The target is a Barstar (barnase inhibitor) domain-containing protein from Paenibacillaceae.

Target sequence: MKIIRDRDELEGTGYIEVLPGKYLGQCWNENSIYFDEEVFGYIEKSIENIFSGYDHYAFNEIHRKTWEVILEDLKTFANLLDEKVTIELINEHVYFFFGSSKVEFQQDFLNSVQRLRELIIEFVVWIKKQLTTHDYVSVLGI

Starting minibinder sequence: SLSKEDFEKILAEVLEEFKEEVKELIKKAKGEDEEEIEEIVEEILEYIVKVAEKKGPLKAEIFVKNFLQKIKDDGGSLTKGLKWFLEVLKKIAQ

A model of the two together, with the target as the first chain:
Amino acid sequence: MKIIRDRDELEGTGYIEVLPGKYLGQCWNENSIYFDEEVFGYIEKSIENIFSGYDHYAFNEIHRKTWEVILEDLKTFANLLDEKVTIELINEHVYFFFGSSKVEFQQDFLNSVQRLRELIIEFVVWIKKQLTTHDYVSVLGI
Amino acid sequence: SLSKEDFEKILAEVLEEFKEEVKELIKKAKGEDEEEIEEIVEEILEYIVKVAEKKGPLKAEIFVKNFLQKIKDDGGSLTKGLKWFLEVLKKIAQ
Repeated sequence: MKIIRDRDELEGTGYIEVLPGKYLGQCWNENSIYFDEEVFGYIEKSIENIFSGYDHYAFNEIHRKTWEVILEDLKTFANLLDEKVTIELINEHVYFFFGSSKVEFQQDFLNSVQRLRELIIEFVVWIKKQLTTHDYVSVLGI
Repeated sequence: SLSKEDFEKILAEVLEEFKEEVKELIKKAKGEDEEEIEEIVEEILEYIVKVAEKKGPLKAEIFVKNFLQKIKDDGGSLTKGLKWFLEVLKKIAQ
């Protein structure tokens, strides 16, 4: 469960790219971060709930003001991720896109919760940094 | 909502543009099995129609353009890229 920061780690085209700025006609940009689809499912629900017109299969240009709301939602969720959290609460805040994803998450539950919290915090920090120099951060869907 | 005539015109343009783009990609692809690519392309054409029927032909146009751009910019195997493209279209059409 990780954010992919190095374009050379990508093995094909089945990744979500998070691109600083608007989409300018090129994919797999060097300044972007990347997610496999399963991992982005843990973040996507917050985006979809707040950004009107979000589409998993499209290129979504999301403005700073909308990101500010998304990031607050993600921080609130991350603060709930402690040793007392239940799988039911997590399931309300994330998508488990693959049939095995939820089962595998539960098999090593406390470690999975810790990794999820770290993933969310890392993403929030990265987006905030991009928004210091960009009015948009785009999500180029699968 | 689009008229039947406009729907069919846009869809025909999307299908033709896709075919032209793939022909250019094949010219750049070396050592790949053209017969396998042609089989995948035929199936993609069917699923572009299904996506247009479900989501509208303007959405299908957007999806096709974006998916082709990802394949072009990846620089990897055309066969692998087209297989991925087909898989995504099947998910959307489902």

All structures and binding outcomes here are computed predictions, not measurements.

The first candidate carries p.Phe67Asn and p.Lys70Thr in the binder's helix 3, and is far less likely to bind, by the model. Phe67 only grazes the target, whereas Lys70 hydrogen-bonds to the backbone of target Tyr15, Gly141 and Ile142 and rests against Cys27, Trp28 and Phe59. The mutant cannot be placed reliably, so its contacts are unknown.

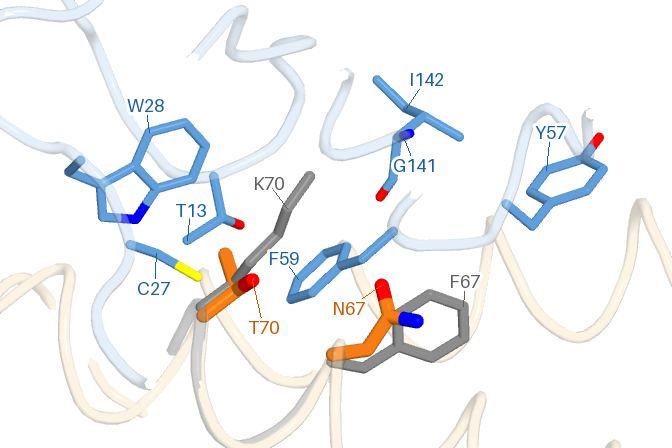
Mutations p.Phe67Asn and p.Lys70Thr are overlaid on the earlier pose, with old side chains gray, new ones orange and target residues, including Trp28 and Tyr57, blue. Here and below, any dashes link polar atoms that lie close in one sampled model; only those that persist from model to model count as bonds in the text.

Pairing p.Lys70Thr with p.Ile92Lys is strongly disfavored by the calculation, relative to the start. Besides shortening residue 70, it puts a charge in helix 4 where isoleucine lay against target Tyr57. No dependable pose emerges to separate the two effects.

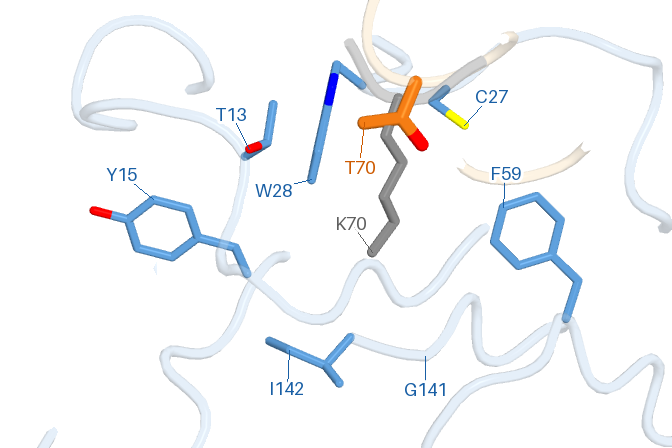
Mutation p.Lys70Thr is overlaid on the earlier pose near target Tyr15, Trp28 and Ile142.

With p.Asn66Phe and p.Lys70Trp, the predicted effect is strongly negative. Both original helix 3 residues touch target Phe59. Two bulky rings may crowd that area, though the model gives no trustworthy arrangement.

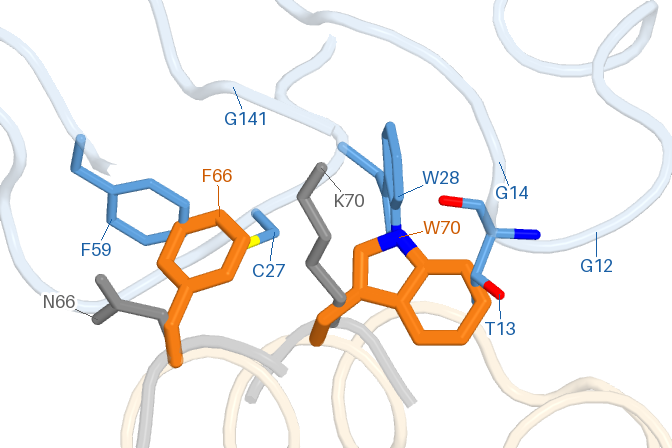
Mutations p.Asn66Phe and p.Lys70Trp are overlaid on the earlier pose near target Trp28 and Phe59.

A candidate combining p.Phe63Arg and p.Ile92Thr is expected to be a weaker binder than the start. Binder Phe63, in helix 3, and Ile92 both contact target Tyr57, and Phe63 also meets Asp55. Polar replacements may cover the tyrosine ring less well, but their placement is uncertain.

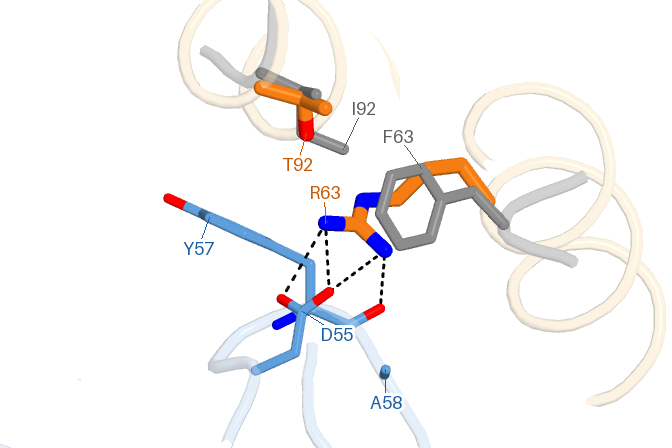
Mutations p.Phe63Arg and p.Ile92Thr appear with target Asp55, Tyr57 and Ala58.

On its own, p.Lys70Gln makes binding far less likely, by the model. Glutamine can donate hydrogen bonds, but it is shorter than lysine and neutral, and it yields no reliable pose. The target's cluster of backbone groups probably prefers lysine's reach and charged tip.

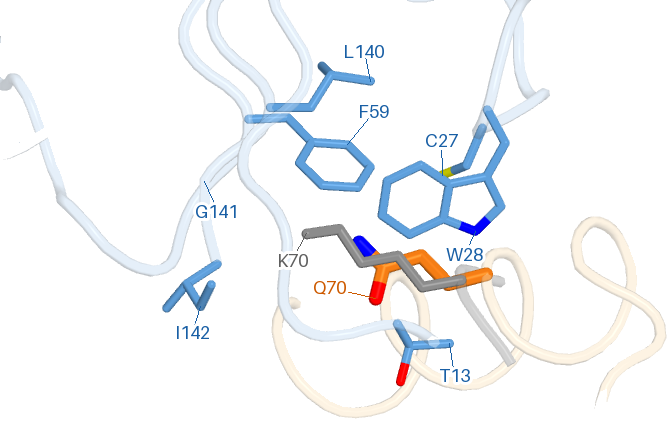
Mutation p.Lys70Gln is overlaid on the earlier pose near target Trp28, Gly141 and Ile142.

The single mutation p.Lys70Thr has a large negative predicted effect. The pose is unresolved, and threonine seems too short to reach the target backbone as lysine does. This change alone could account for the outcomes of both earlier pairs containing it.

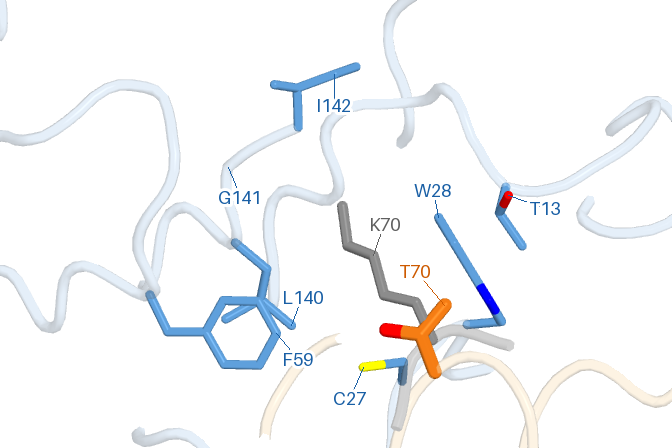
Mutation p.Lys70Thr is overlaid on the earlier pose near target Cys27, Phe59 and Gly141.

Together, p.Lys70Trp and p.Ile92Asp are strongly disfavored by the calculation. The binder gives up lysine's hydrogen-bonding tip and a nonpolar partner for target Tyr57. Either loss could matter, and no credible complex is obtained.

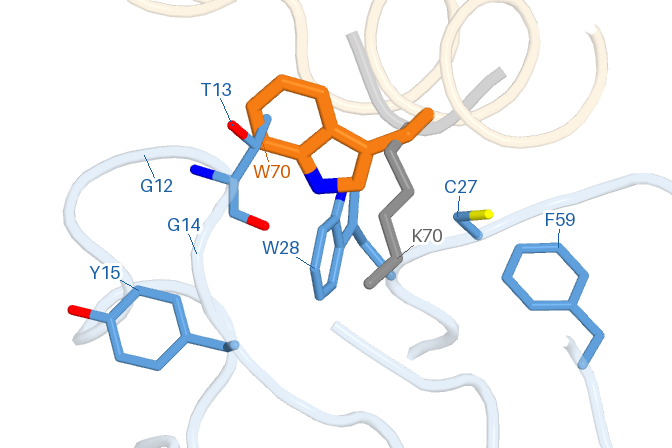
Mutation p.Lys70Trp is overlaid on the earlier pose near target Tyr15, Trp28 and Phe59.

The candidate with p.Asn66Ile and p.Ile92Phe is less likely to bind, by the model, so the start remains the best design so far. The original residues touch target Phe59 and Tyr57, respectively, while the replacements cannot be positioned with confidence. Hydrophobic groups beside aromatic rings apparently do not guarantee a fit.

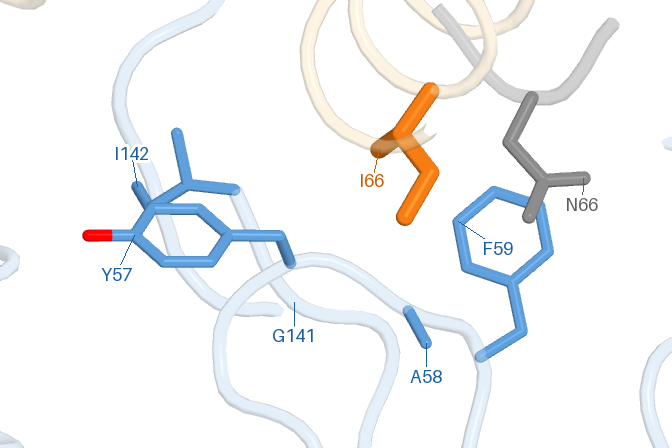
Mutation p.Asn66Ile appears with target Tyr57, Ala58 and Phe59.

Introducing p.Asp74Phe in helix 3 gives what is expected to be a far stronger binder. Aspartate touches only target Gly12 and Thr13; phenylalanine keeps those contacts and adds Leu10, Glu11 and Trp28. The ring plausibly fills space between these loops, and removing a negative charge near Glu11 may also help. This becomes the best design so far.

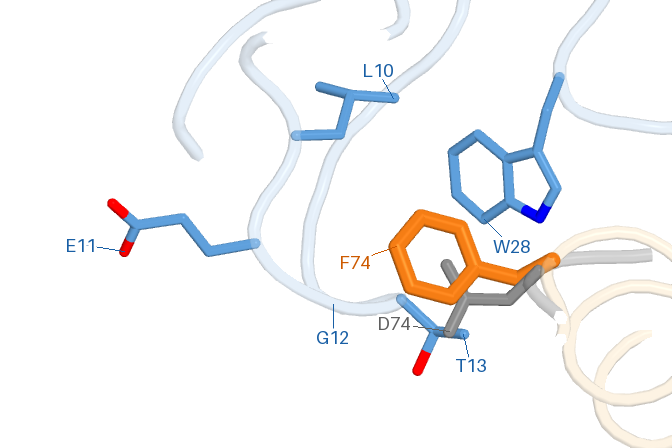
Mutation p.Asp74Phe appears with target Leu10, Glu11, Gly12, Thr13 and Trp28.

Adding p.Asn66Tyr and p.Asp73Ile to the Phe74 design has a strongly negative predicted effect. Binder Asp73, in helix 3, lies against target Gln26 and Cys27 and hydrogen-bonds to the Cys27 backbone. Isoleucine's side chain cannot make that bond, and tyrosine may crowd target Phe59, but the new pose is too uncertain to tell.

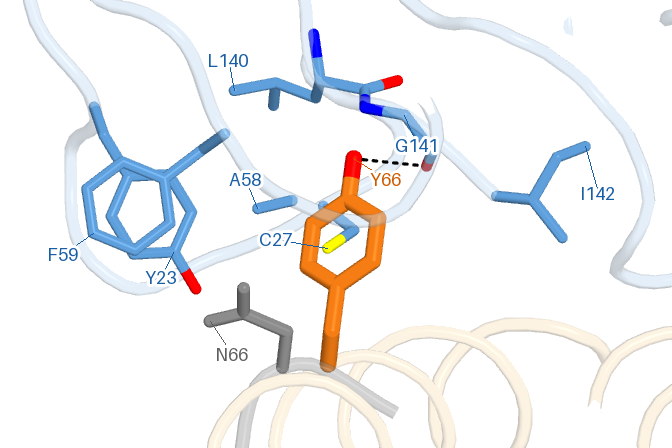
Mutation p.Asn66Tyr appears with target Tyr23, Cys27 and Phe59.

The pair p.Asp73Leu and p.Ile92Met is far less likely to bind than the Phe74 design, by the model. Leucine has no polar group for the target's Cys27 backbone, and methionine alters the shape offered to Tyr57. Without a settled pose, the cause stays open.

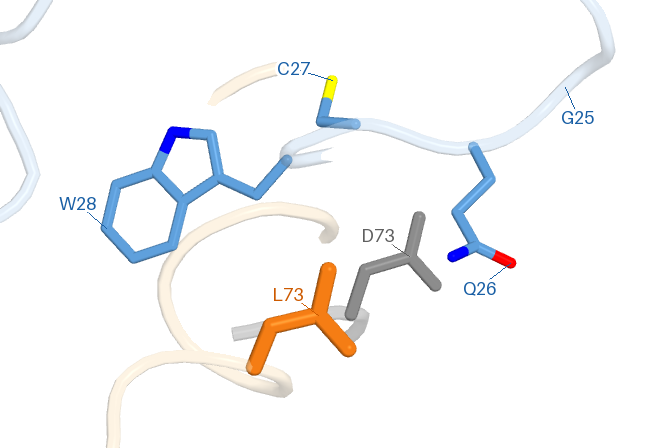
Mutation p.Asp73Leu appears with target Gln26, Cys27 and Trp28.

Combining p.Phe63Tyr with p.Asp73Met is disfavored by the calculation. Binder Tyr63 keeps the ring contacts and gains a hydrogen bond to target Asp55. Met73 still touches target Gln26 and Cys27 but loses the backbone hydrogen bond, and binder Gln69 loses contact with Cys27. These losses seem to outweigh the new bond.

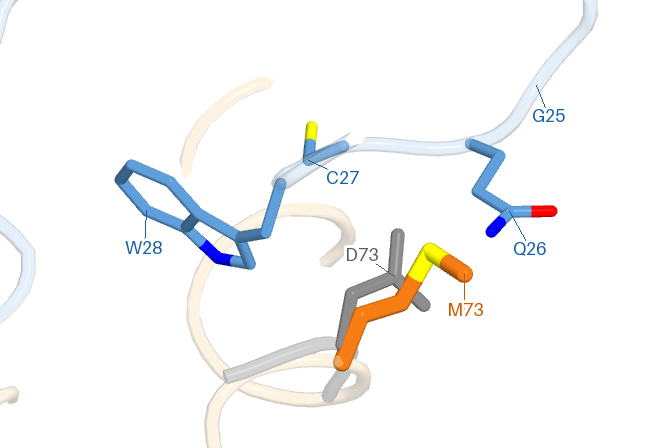
Mutation p.Asp73Met appears with target Gly25, Gln26 and Cys27.

A candidate bearing p.Phe63Pro and p.Lys70Arg is expected to be a much weaker binder. Pro63 leaves target Asp55, only brushes Tyr57 and may distort helix 3. Arg70 keeps the charge and the hydrogen bonds to target Trp28 and Gly141, but loses those to Tyr15 and Ile142. New contacts from binder Ile62 to target Ala58, and from binder Asn66 to the Tyr57 backbone, evidently do not compensate.

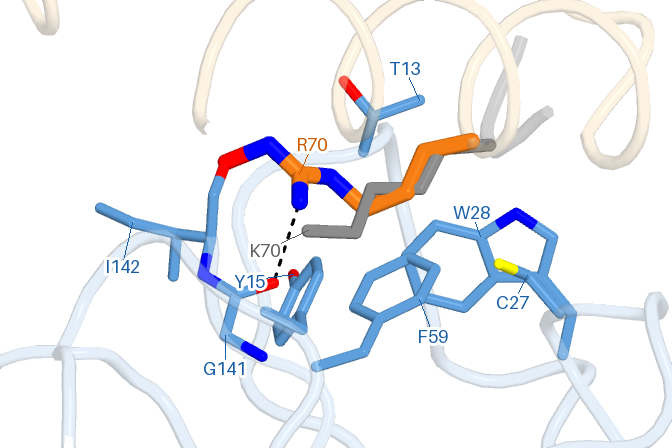
Mutation p.Lys70Arg appears with target Tyr15, Trp28, Gly141 and Ile142.

For p.Phe63Tyr with p.Trp84Asp, the predicted effect is positive. Tyr63 again hydrogen-bonds to target Asp55, now with binder Asp73 intact. In helix 4, Trp84 hardly reaches target Thr13, whereas Asp84 hydrogen-bonds to its backbone and side chain. Binder Val88 gains contact with target Ile142, while binder Lys80 loses a bond to the backbone of target Glu11. Either mutation may contribute, and both join Phe74 in the best design so far.

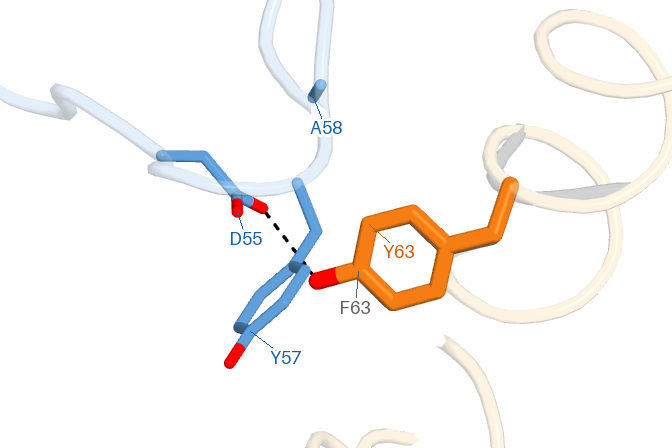
Mutation p.Phe63Tyr appears with target Asp55, Tyr57 and Ala58.

With p.Phe74Leu and p.Asp84Glu, the predicted effect is about neutral. Leu74 loses target Leu10 and Glu11 but retains Gly12, Thr13 and Trp28, perhaps the more important part of that patch. Glu84 preserves both bonds to target Thr13 and touches Gly12. Binder Lys80 regains its bond, while binder Lys91 loses contact with target Tyr57. Neither mutation is carried forward.

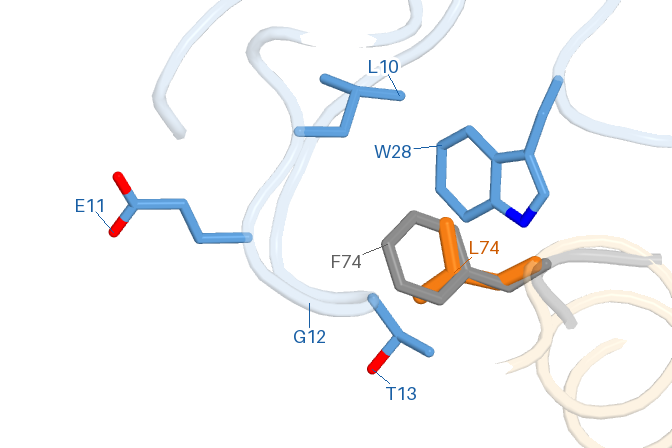
Mutation p.Phe74Leu appears with target Leu10, Thr13 and Trp28.

In helix 4, p.Lys91Glu and p.Ile92Val together are favored by the calculation, and both are kept. Lys91 forms a salt bridge with target Glu37; Glu91 instead puts a like charge nearby, but hydrogen-bonds to target Tyr57. Val92 maintains isoleucine's contact with that tyrosine. Elsewhere, binder Gly81 bonds to target Thr13, binder Lys80 touches target Glu11, and binder Asp84 trades its bond to the Thr13 side chain for one to the target's Gly14 backbone. A small resettling of the helix may offset the repulsion, though the contacts do not fully explain the gain.

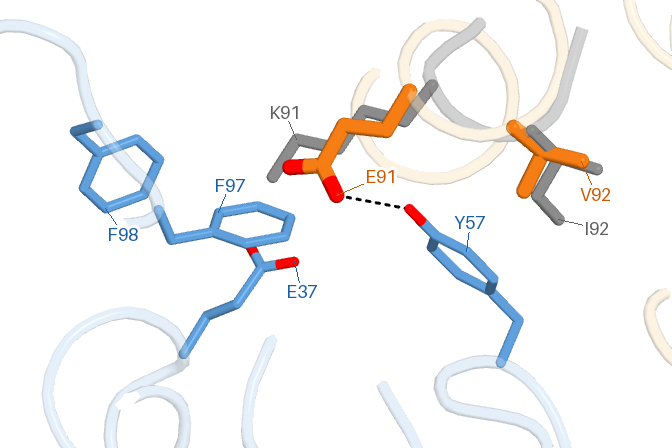
Mutations p.Lys91Glu and p.Ile92Val appear with target Glu37, Tyr57, Phe97 and Phe98.

The best design overall carries p.Phe63Tyr, p.Asp74Phe, p.Trp84Asp, p.Lys91Glu and p.Ile92Val, and is expected to be a far stronger binder than the start.

Final sequence: SLSKEDFEKILAEVLEEFKEEVKELIKKAKGEDEEEIEEIVEEILEYIVKVAEKKGPLKAEIYVKNFLQKIKDFGGSLTKGLKDFLEVLKEVAQ

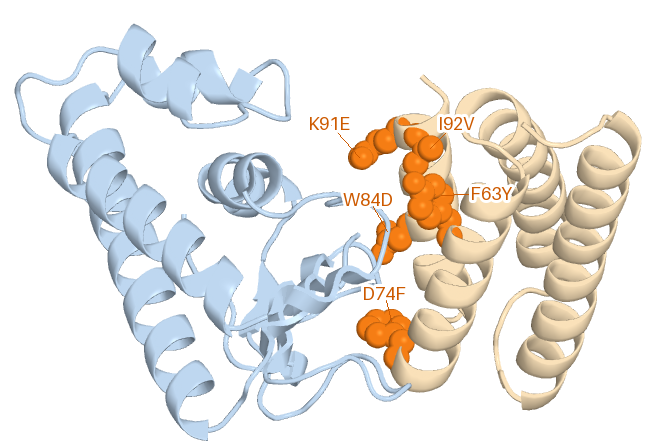
The final complex shows the target in pale blue, the binder in pale orange and side chains differing from the start as orange spheres.

The predictions favor a binder whose helices 3 and 4 meet the target's loops with backbone hydrogen bonds and well-placed nonpolar groups. On helix 3, they favor lysine at 70, reaching target Gly141 and Ile142, and aspartate at 73, bonding to target Cys27. Position 74 suits a hydrophobic side chain against target Gly12, Thr13 and Trp28: phenylalanine gives the only gain traced to a single mutation, and leucine appears tolerated.

Paired mutations give less certain support for tyrosine at 63, beside target Asp55 and Tyr57, a carboxylate at 84 for target Thr13, and glutamate at 91 with valine at 92 against Tyr57.

The clearest change to avoid is replacing binder Lys70. Hydrophobic residues at 66 or 73, arginine or proline at 63, and polar or bulkier residues at 92 also occur only in disfavored candidates, though always alongside another mutation.